# Changing an antibody against a Mycobacteriales isochorismatase

A lone phenylalanine stands out at this site on an isochorismatase from Mycobacteriales, the only aromatic residue on a surface rich in aspartate and glutamate.

Target sequence, possibly a single domain: MSSTVDRARIVRDVAEVLSMRAEQLGDDTDLTDEGLDSVRLMMLVEQWRADGADADFAELAEEQTVNAWVEVLCSR

Starting antibody Fv: VH: QVQLVQSGAEVKKPGSSVKVSCKASGGTSDNFNIHWVRQAPGQGLEWIGRIAAIFDIANYNQKFKGRATITADKSTSTAYMELSSLRSEDTAVYYCARILRGYSNAFAYWGQGTLVTVSS VL: QIQLTQSPSSLSASVGDRVTITCSASSSITDLYWYQQKPGKAPKAWIYYASNLYSGVPSRFSGSGSGTDYTLTISSLQPEDFATYYCQQKYRLLSTFGGGTKVEIK

Backbone model:
């Protein structure tokens, strides 16, 4: 398993917490329409922090799409 | 099943504000996201903005930033859209809409529409 | 912000005709939707992800396209198909609609 938080990892982890198949998840899908809530977002933040990402709940909550999260998590 | 019921028609003067409500009922989720779309007489559909009630975060079409305010009351499953500084071109039917959960992502559920007429 | 241009803005056709409506995006998109609207009624979801028919939509409707160019086709126009059709895209948490194509009886 990769410990790097990249786009592929983000898509996979998001699909898992939302109980979706990865191919059902578009890069601009509004994750809150697919059931993202505070509990699921915190689960993602915690596991990505455990793998060394600078993940922040409030920052990710600003725009809940894969594209937005890739920008936040992968550009630094 | 999922229903969206909007508040009744309103007649407003230029320069005033209007607040339209949209009550969501039915469905299987405690969360709700509401989109607002308007349609002026004889014109096309225009997306205004949306709110994710769980995070209390709204996003707007740039055209309406500064004039539109979208809010939600989770306890009543009701969303609100307020449009300020009304002008005659704001005369339209205002719809609330909701996405069907899953991979369809289309606006599958629409309110009945609220006619807002702006006239002096 | 992504703009959607629909063509034609209106058309007249006879029952049985093949009708094609286009939607062009100002930049590449992945998620395009179609809606049908009849006068005095809210729009109905019709096609999602460019080519998938929404539940209850007749098989004479089809959608295709990718990138910037998308089409909705009615293989054999029926009386109940006279309506206005709108395309829609979503990008991040923002959305836009095309200007609509009114399909009228000849």
């Amino acid at each position: 398993m990769s410990s790097t938080v990249d786009r592929a990892r983000i898509v996979r982890d998001v699909a898992e917490v939302l109980s979706m198949r990865a191919e059902q998840l578009g890069d601009d899908t509004d994750l809150t329409d697919e059931g993202l809530d505070s509990v699921r977002l915190m689960m993602l933040v915690e596991q990505w922090r455990a793998d060394g990402a600078d993940a922040d709940f409030a920052e990710l909550a600003e725009e809940q799409t894969v594209n937005a999260w890739v920008e936040v998590l992968c550009s630094r | 099943q999922v229903q969206l019921v909007q508040s009744g028609a309103e007649v407003k003067k230029p320069g005033s504000s209007v607040k339209v409500s949209c009550k969501a009922s039915g469905g299987t989720s405690d969360n709700f996201n509401i989109h607002w779309v308007r349609q002026a007489p004889g014109q096309g559909l225009e997306w205004i903005g949306r709110i994710a009630a769980i995070f209390d975060i709204a996003n707007y079409n740039q055209k309406f930033k500064g004039r539109a305010t979208i809010t939600a009351d989770k306890s009543t499953s009701t969303a609100y859209m307020e449009l300020s500084s009304l002008r005659s071109e704001d005369t339209a039917v205002y719809y609330c809409a909701r996405i069907l959960r899953g991979y369809s992502n289309a606006f599958a559920y629409w309110g009945q529409g609220t006619l807002v007429t702006v006239s002096s | 912000q992504i703009q959607l241009t629909q063509s034609p803005s209106s058309l007249s056709a006879s029952v049985g005709d093949r009708v094609t409506i286009t939607c062009s995006a100002s930049s590449s998109i992945t998620d395009l939707y179609w809606y049908q609207q009849k006068p005095g009624k809210a729009p109905k979801a019709w096609i999602y992800y460019a080519s998938n028919l929404y539940s209850g939509v007749p098989s004479r409707f089809s959608g295709s396209g990718s990138g910037t160019d998308y089409t909705l086709t009615i293989s054999s126009l029926q009386p109940e198909d006279f309506a206005t059709y709108y395309c829609q895209q979503k990008y991040r948490l923002l959305s836009t609609f095309g200007g609509g194509t009114k399909v009228e009886i000849k």

All structures and outcomes here are computed, and none is measured experimentally. Antibody residues carry H: (heavy) or L: (light) and are numbered sequentially along each chain; target residues have no prefix.

Initially, H:R50 pairs with D30, H:F55 lies against a patch around L41, and L:R92 pairs with E63 and E71. Each variant is built from the current lead and compared with it.

## I to D at position H:54

Aspartate at this CDR-H2 position is predicted to be strongly advantageous and is kept. Isoleucine rests against D37, which aspartate only grazes. Elsewhere, H:N31 and H:N33 gain hydrogen bonds to the T32 backbone and H:N31 meets G35, so the benefit may come from better seating of CDR-H1.

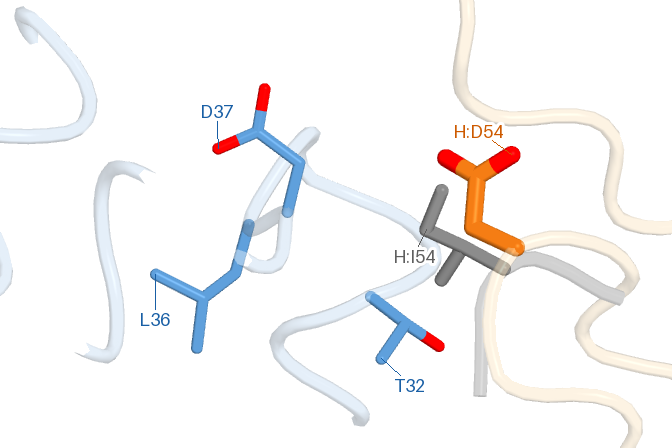
I to D at H:54 near T32, L36 and D37, with the old side chain gray, the new orange and target residues blue. Here and below, any dashes link polar atoms that lie close in one sampled model; the text follows the consensus of the predictions, so the two can differ.

## R to N at position H:50

Asparagine here in CDR-H2 is predicted to be severely damaging, so arginine stays. Arginine forms a salt bridge with D30, which a short, neutral amide probably cannot replace. The variant cannot be placed reliably on the target.

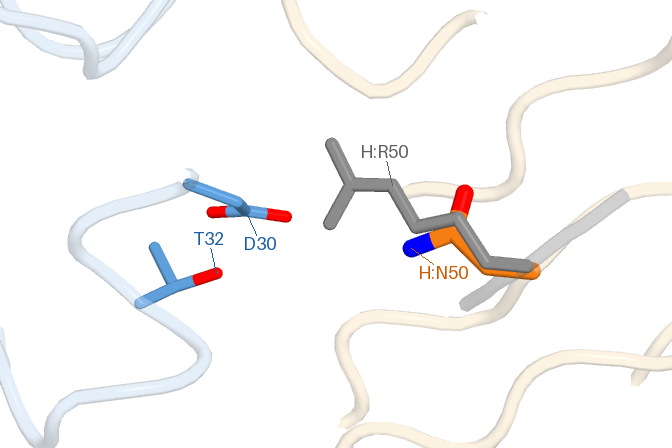
R to N at H:50, overlaid on the earlier pose, with D30 and T32.

## R to Y at position L:92

The prediction for tyrosine in this CDR-L3 position is damaging, and the current lead stands. Salt bridges to E63 and E71 give way to hydrogen bonds with D28 and E71 and packing against E63, N67 and A68. Neutral contacts seem a poor exchange for complementary charge.

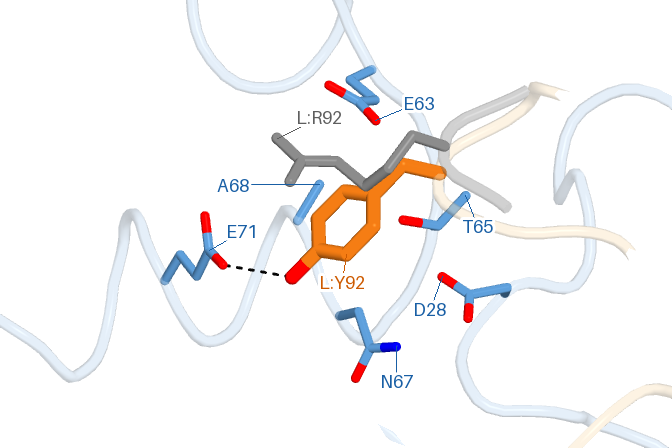
R to Y at L:92 among D28, E63, N67, A68 and E71.

## R to L at H:50, F to Y at H:55, I to F at H:57

Together these CDR-H2 changes are predicted to be highly damaging and are dropped. The original residues supply the D30 salt bridge and packing around S38 and A61. No dependable arrangement emerges for the variant; losing arginine is a plausible cause, though not isolated.

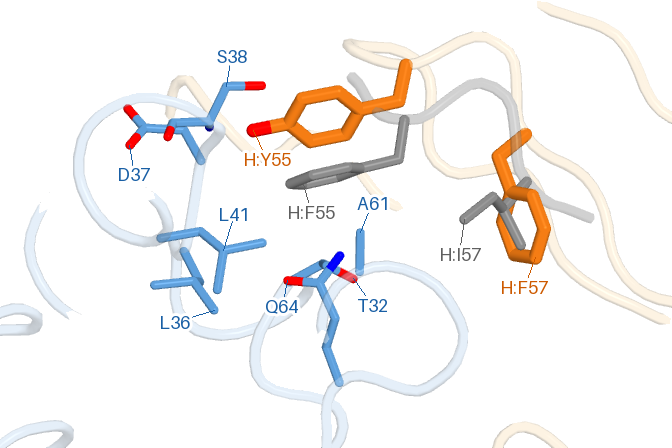
F to Y at H:55 and I to F at H:57, overlaid on the earlier pose near S38, L41 and A61.

## L to S at position L:93

Serine in CDR-L3 is predicted to be advantageous and joins the current lead. Leucine presses against D30, E63 and T65, whereas serine only skims this acidic patch. Meanwhile H:D54 gains hydrogen bonds to the side chain and backbone of S38. Withdrawing a greasy group from polar surroundings may let the antibody settle better.

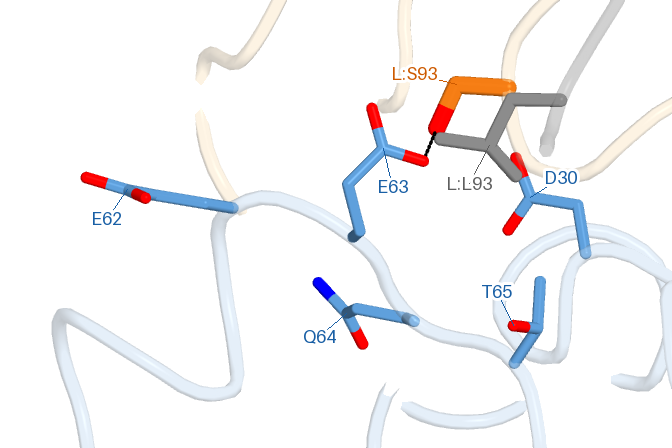
L to S at L:93 beside D30, E63 and T65.

## F to R at position H:55

Arginine is predicted to be very damaging here, and phenylalanine remains. The ring nestles among L36, L41, F57, A61 and their polar neighbours, while the variant has no trustworthy placement. This partly hydrophobic patch probably accommodates a charge poorly.

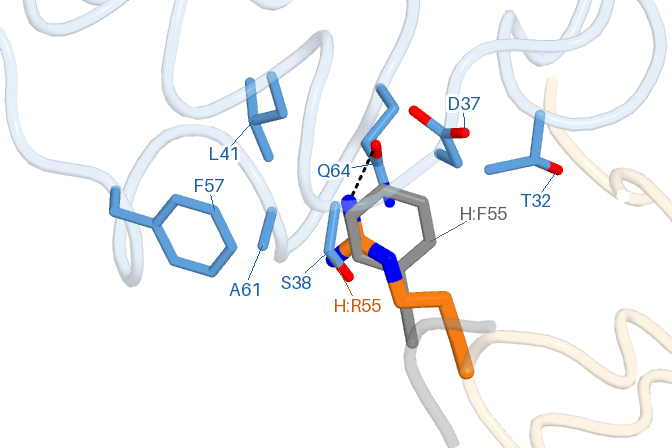
F to R at H:55 with L41, F57, A61 and Q64.

## G to P at position H:102

Proline in CDR-H3 is predicted to be tolerated, with no clear gain, so glycine stays. Glycine's backbone hydrogen bond to E34 becomes a glancing contact, consistent with proline's lack of an amide hydrogen. That bond appears dispensable.

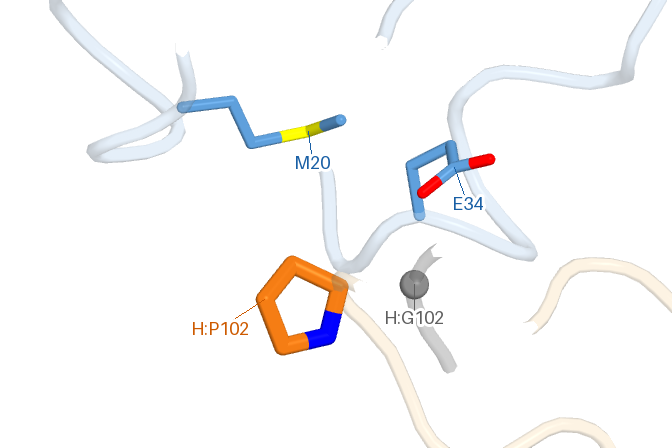
G to P at H:102 near M20 and E34.

## F to K at H:55, T to N at L:30, Y to K at L:91

This combination is predicted to be severely damaging and is discarded. It removes the H:F55 ring and alters two neighbours of D28, of which L:Y91 makes the firmer contact. The new contacts are uncertain, but lost aromatic packing may explain the result.

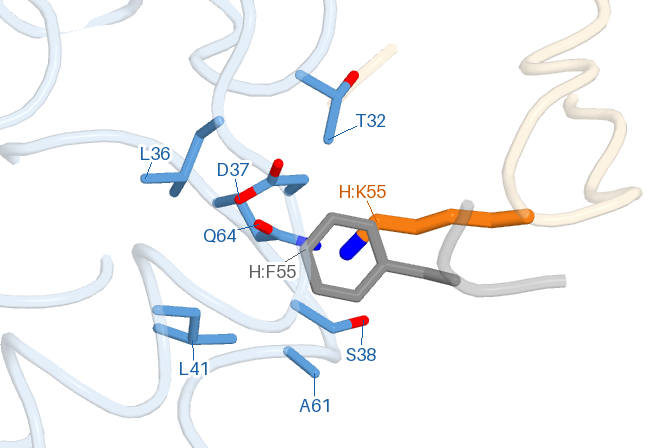
F to K at H:55 with L36, L41, A61 and Q64.

## D to S at position H:54

Serine is predicted to be damaging, so aspartate is retained. Contact with D37 survives, but the hydrogen bonds to S38 vanish. Because S38 begins a helix, where backbone amides often welcome a carboxylate, aspartate may suit it especially well. Elsewhere, H:Y103 leaves Q24 and H:R101 bonds to the backbone of target L18.

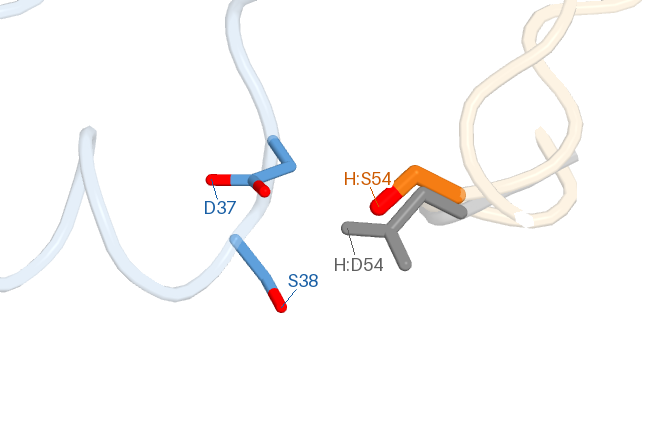
D to S at H:54 beside D37 and S38.

## S to D at H:29, A to D at H:108, D to E at L:31

These changes are jointly predicted to be advantageous, and all carry forward. Neither heavy-chain position contacts the target steadily, before or after. In CDR-L1, glutamate packs and hydrogen-bonds with T29, which aspartate scarcely reaches. Its extra length may help, although its contribution is not isolated.

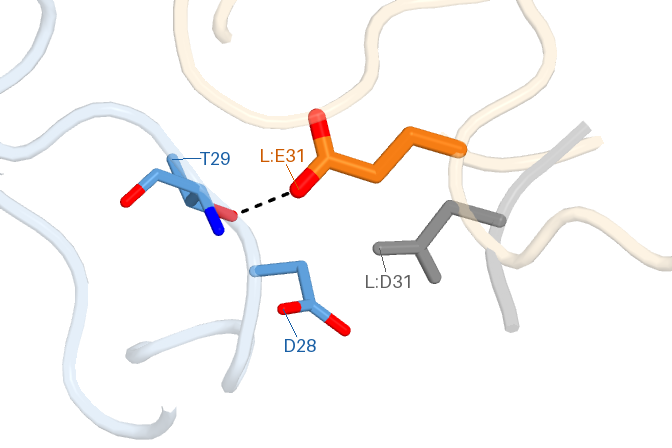
D to E at L:31 beside D28 and T29.

## R to K at H:50, E to H at L:31, R to H at L:92

A damaging effect is predicted for this set, which is not kept. Lysine preserves the D30 salt bridge and adds one to D33, while L:K90 loses its own to D33. L:H31 gives up the T29 hydrogen bond, and L:H92 makes hydrogen bonds but lacks arginine's bridges to D28 and E71. The light-chain losses may outweigh the gains.

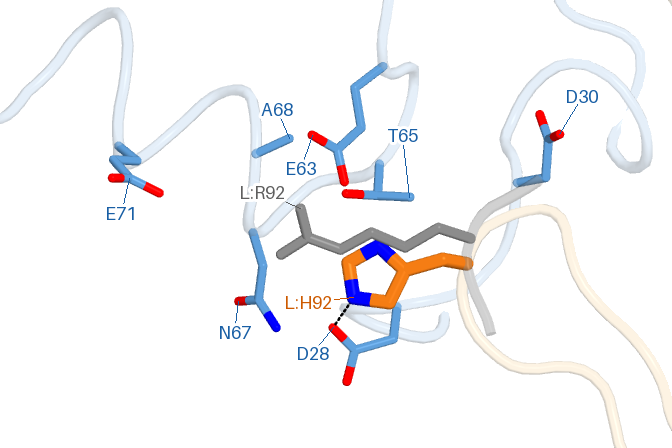
R to H at L:92 among D28, D30, E63 and E71.

## D to K at H:54, N to M at H:105, R to S at L:92

The trio is predicted to be strongly damaging and is set aside. The antibody sits differently: H:54 moves from S38 to E71, H:105 from E34 to the A61 region, and L:92 from its salt bridges to D30 and T32. Removing several polar anchors together probably undermines the original orientation.

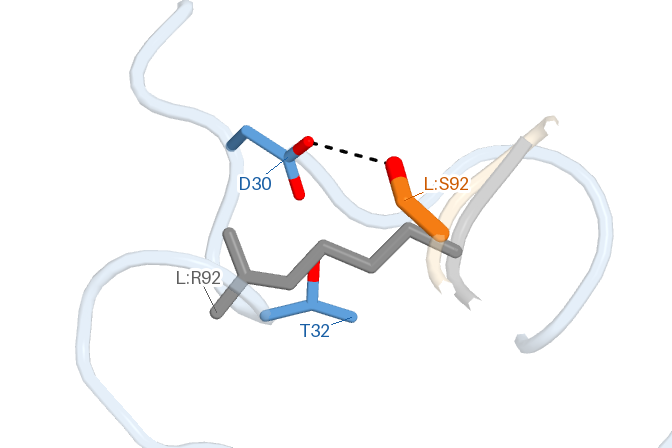
R to S at L:92 near D30 and T32, with the old binder overlaid on the new pose.

## I to L at position H:57

Leucine is predicted to be tolerated but no improvement, leaving the current lead unchanged. Both side chains lean on A61, which seems indifferent to where they branch.

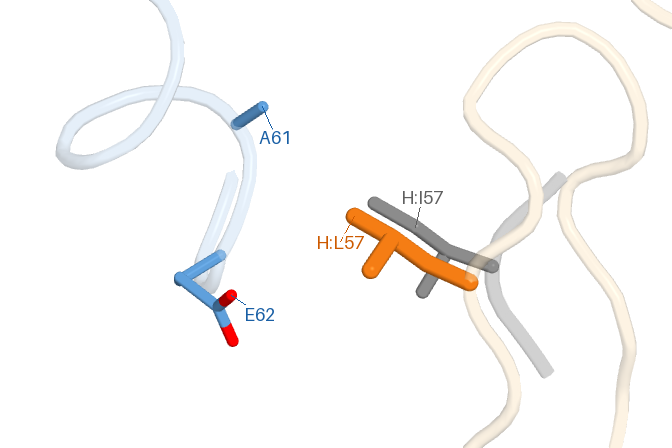
I to L at H:57 beside A61 and E62.

## D to H at position H:54

For histidine the prediction is damaging, and aspartate stays. Like serine, it touches D37 without hydrogen-bonding to S38. New bonds from L:S93 to E63 apparently do not compensate.

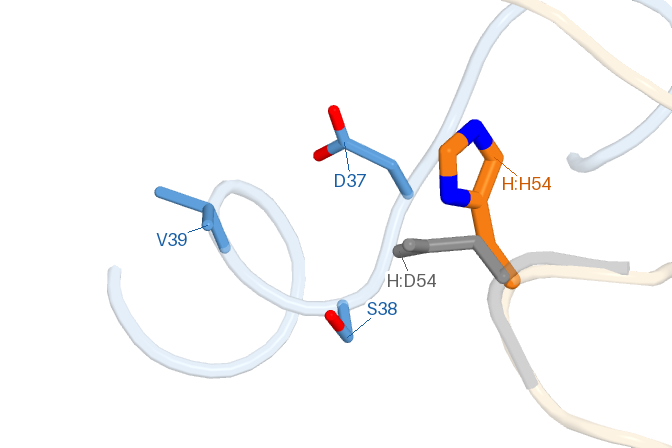
D to H at H:54 with D37, S38 and V39.

## S to Y at position L:93

Tyrosine is predicted to be tolerated, about level with serine, and is not adopted. Both merely brush D30, suggesting that staying clear of the acidic patch matters more than size. The bond from H:N105 to E34 and the bridge from L:R92 to D28 disappear at little apparent cost.

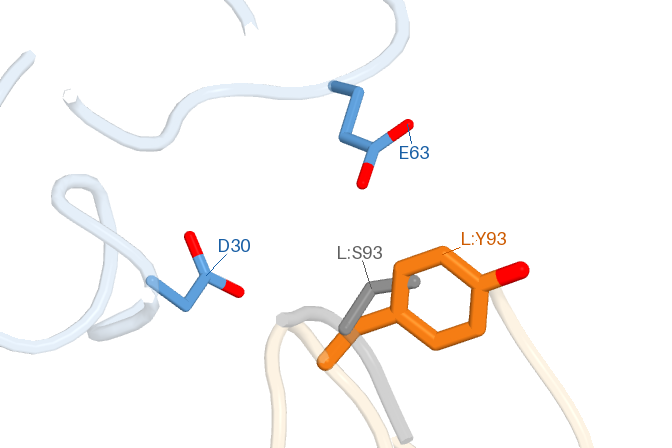
S to Y at L:93 near D30 and E63.

## D to I at H:54, E to D at L:31, S to L at L:93

Restoring these starting residues is predicted to be highly damaging, so the current lead holds. Hydrogen bonds to S38 and T29 are lost, L:D31 sits near the like-charged D28, and leucine again presses against D30, E63 and T65. L:K90 also loses its bridge to D33. Several of these effects probably add up.

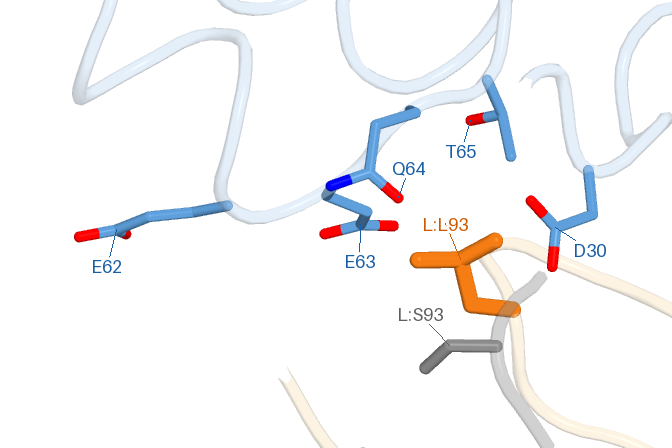
S to L at L:93 beside D30, E63 and T65.

## The resulting design and what the target favors

The best design comes from the tenth variant and carries H:D29, H:D54, H:D108, L:E31 and L:S93. It is predicted to be far better than the start, with moderate confidence in the modelled interface.

Final sequence: VH: QVQLVQSGAEVKKPGSSVKVSCKASGGTDDNFNIHWVRQAPGQGLEWIGRIAADFDIANYNQKFKGRATITADKSTSTAYMELSSLRSEDTAVYYCARILRGYSNAFDYWGQGTLVTVSS VL: QIQLTQSPSSLSASVGDRVTITCSASSSITELYWYQQKPGKAPKAWIYYASNLYSGVPSRFSGSGSGTDYTLTISSLQPEDFATYYCQQKYRSLSTFGGGTKVEIK

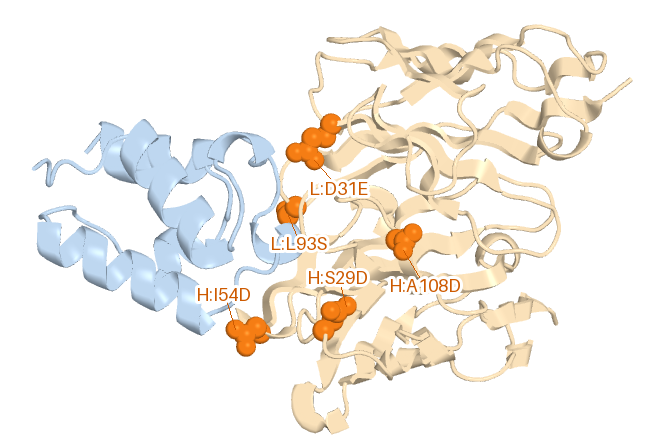
The final complex, target pale blue and binder pale orange, with side chains that differ from the start as orange spheres.

The predictions favor an interface carried by CDR-H2 and CDR-L3: arginine at H:50 facing D30, aspartate at H:54 bonding to S38, phenylalanine at H:55 against L41 and F57, and arginine at L:92 between D28 and E71. Glutamate at L:31 may add support at T29. There is latitude for leucine at H:57, proline at H:102, and serine or tyrosine at L:93.

They argue against neutral replacements for either arginine, positive charge at H:55, loss of the H:54 carboxylate, and leucine at L:93. Although the site is acidic overall, the favored side chain at each position depends on its immediate neighbours.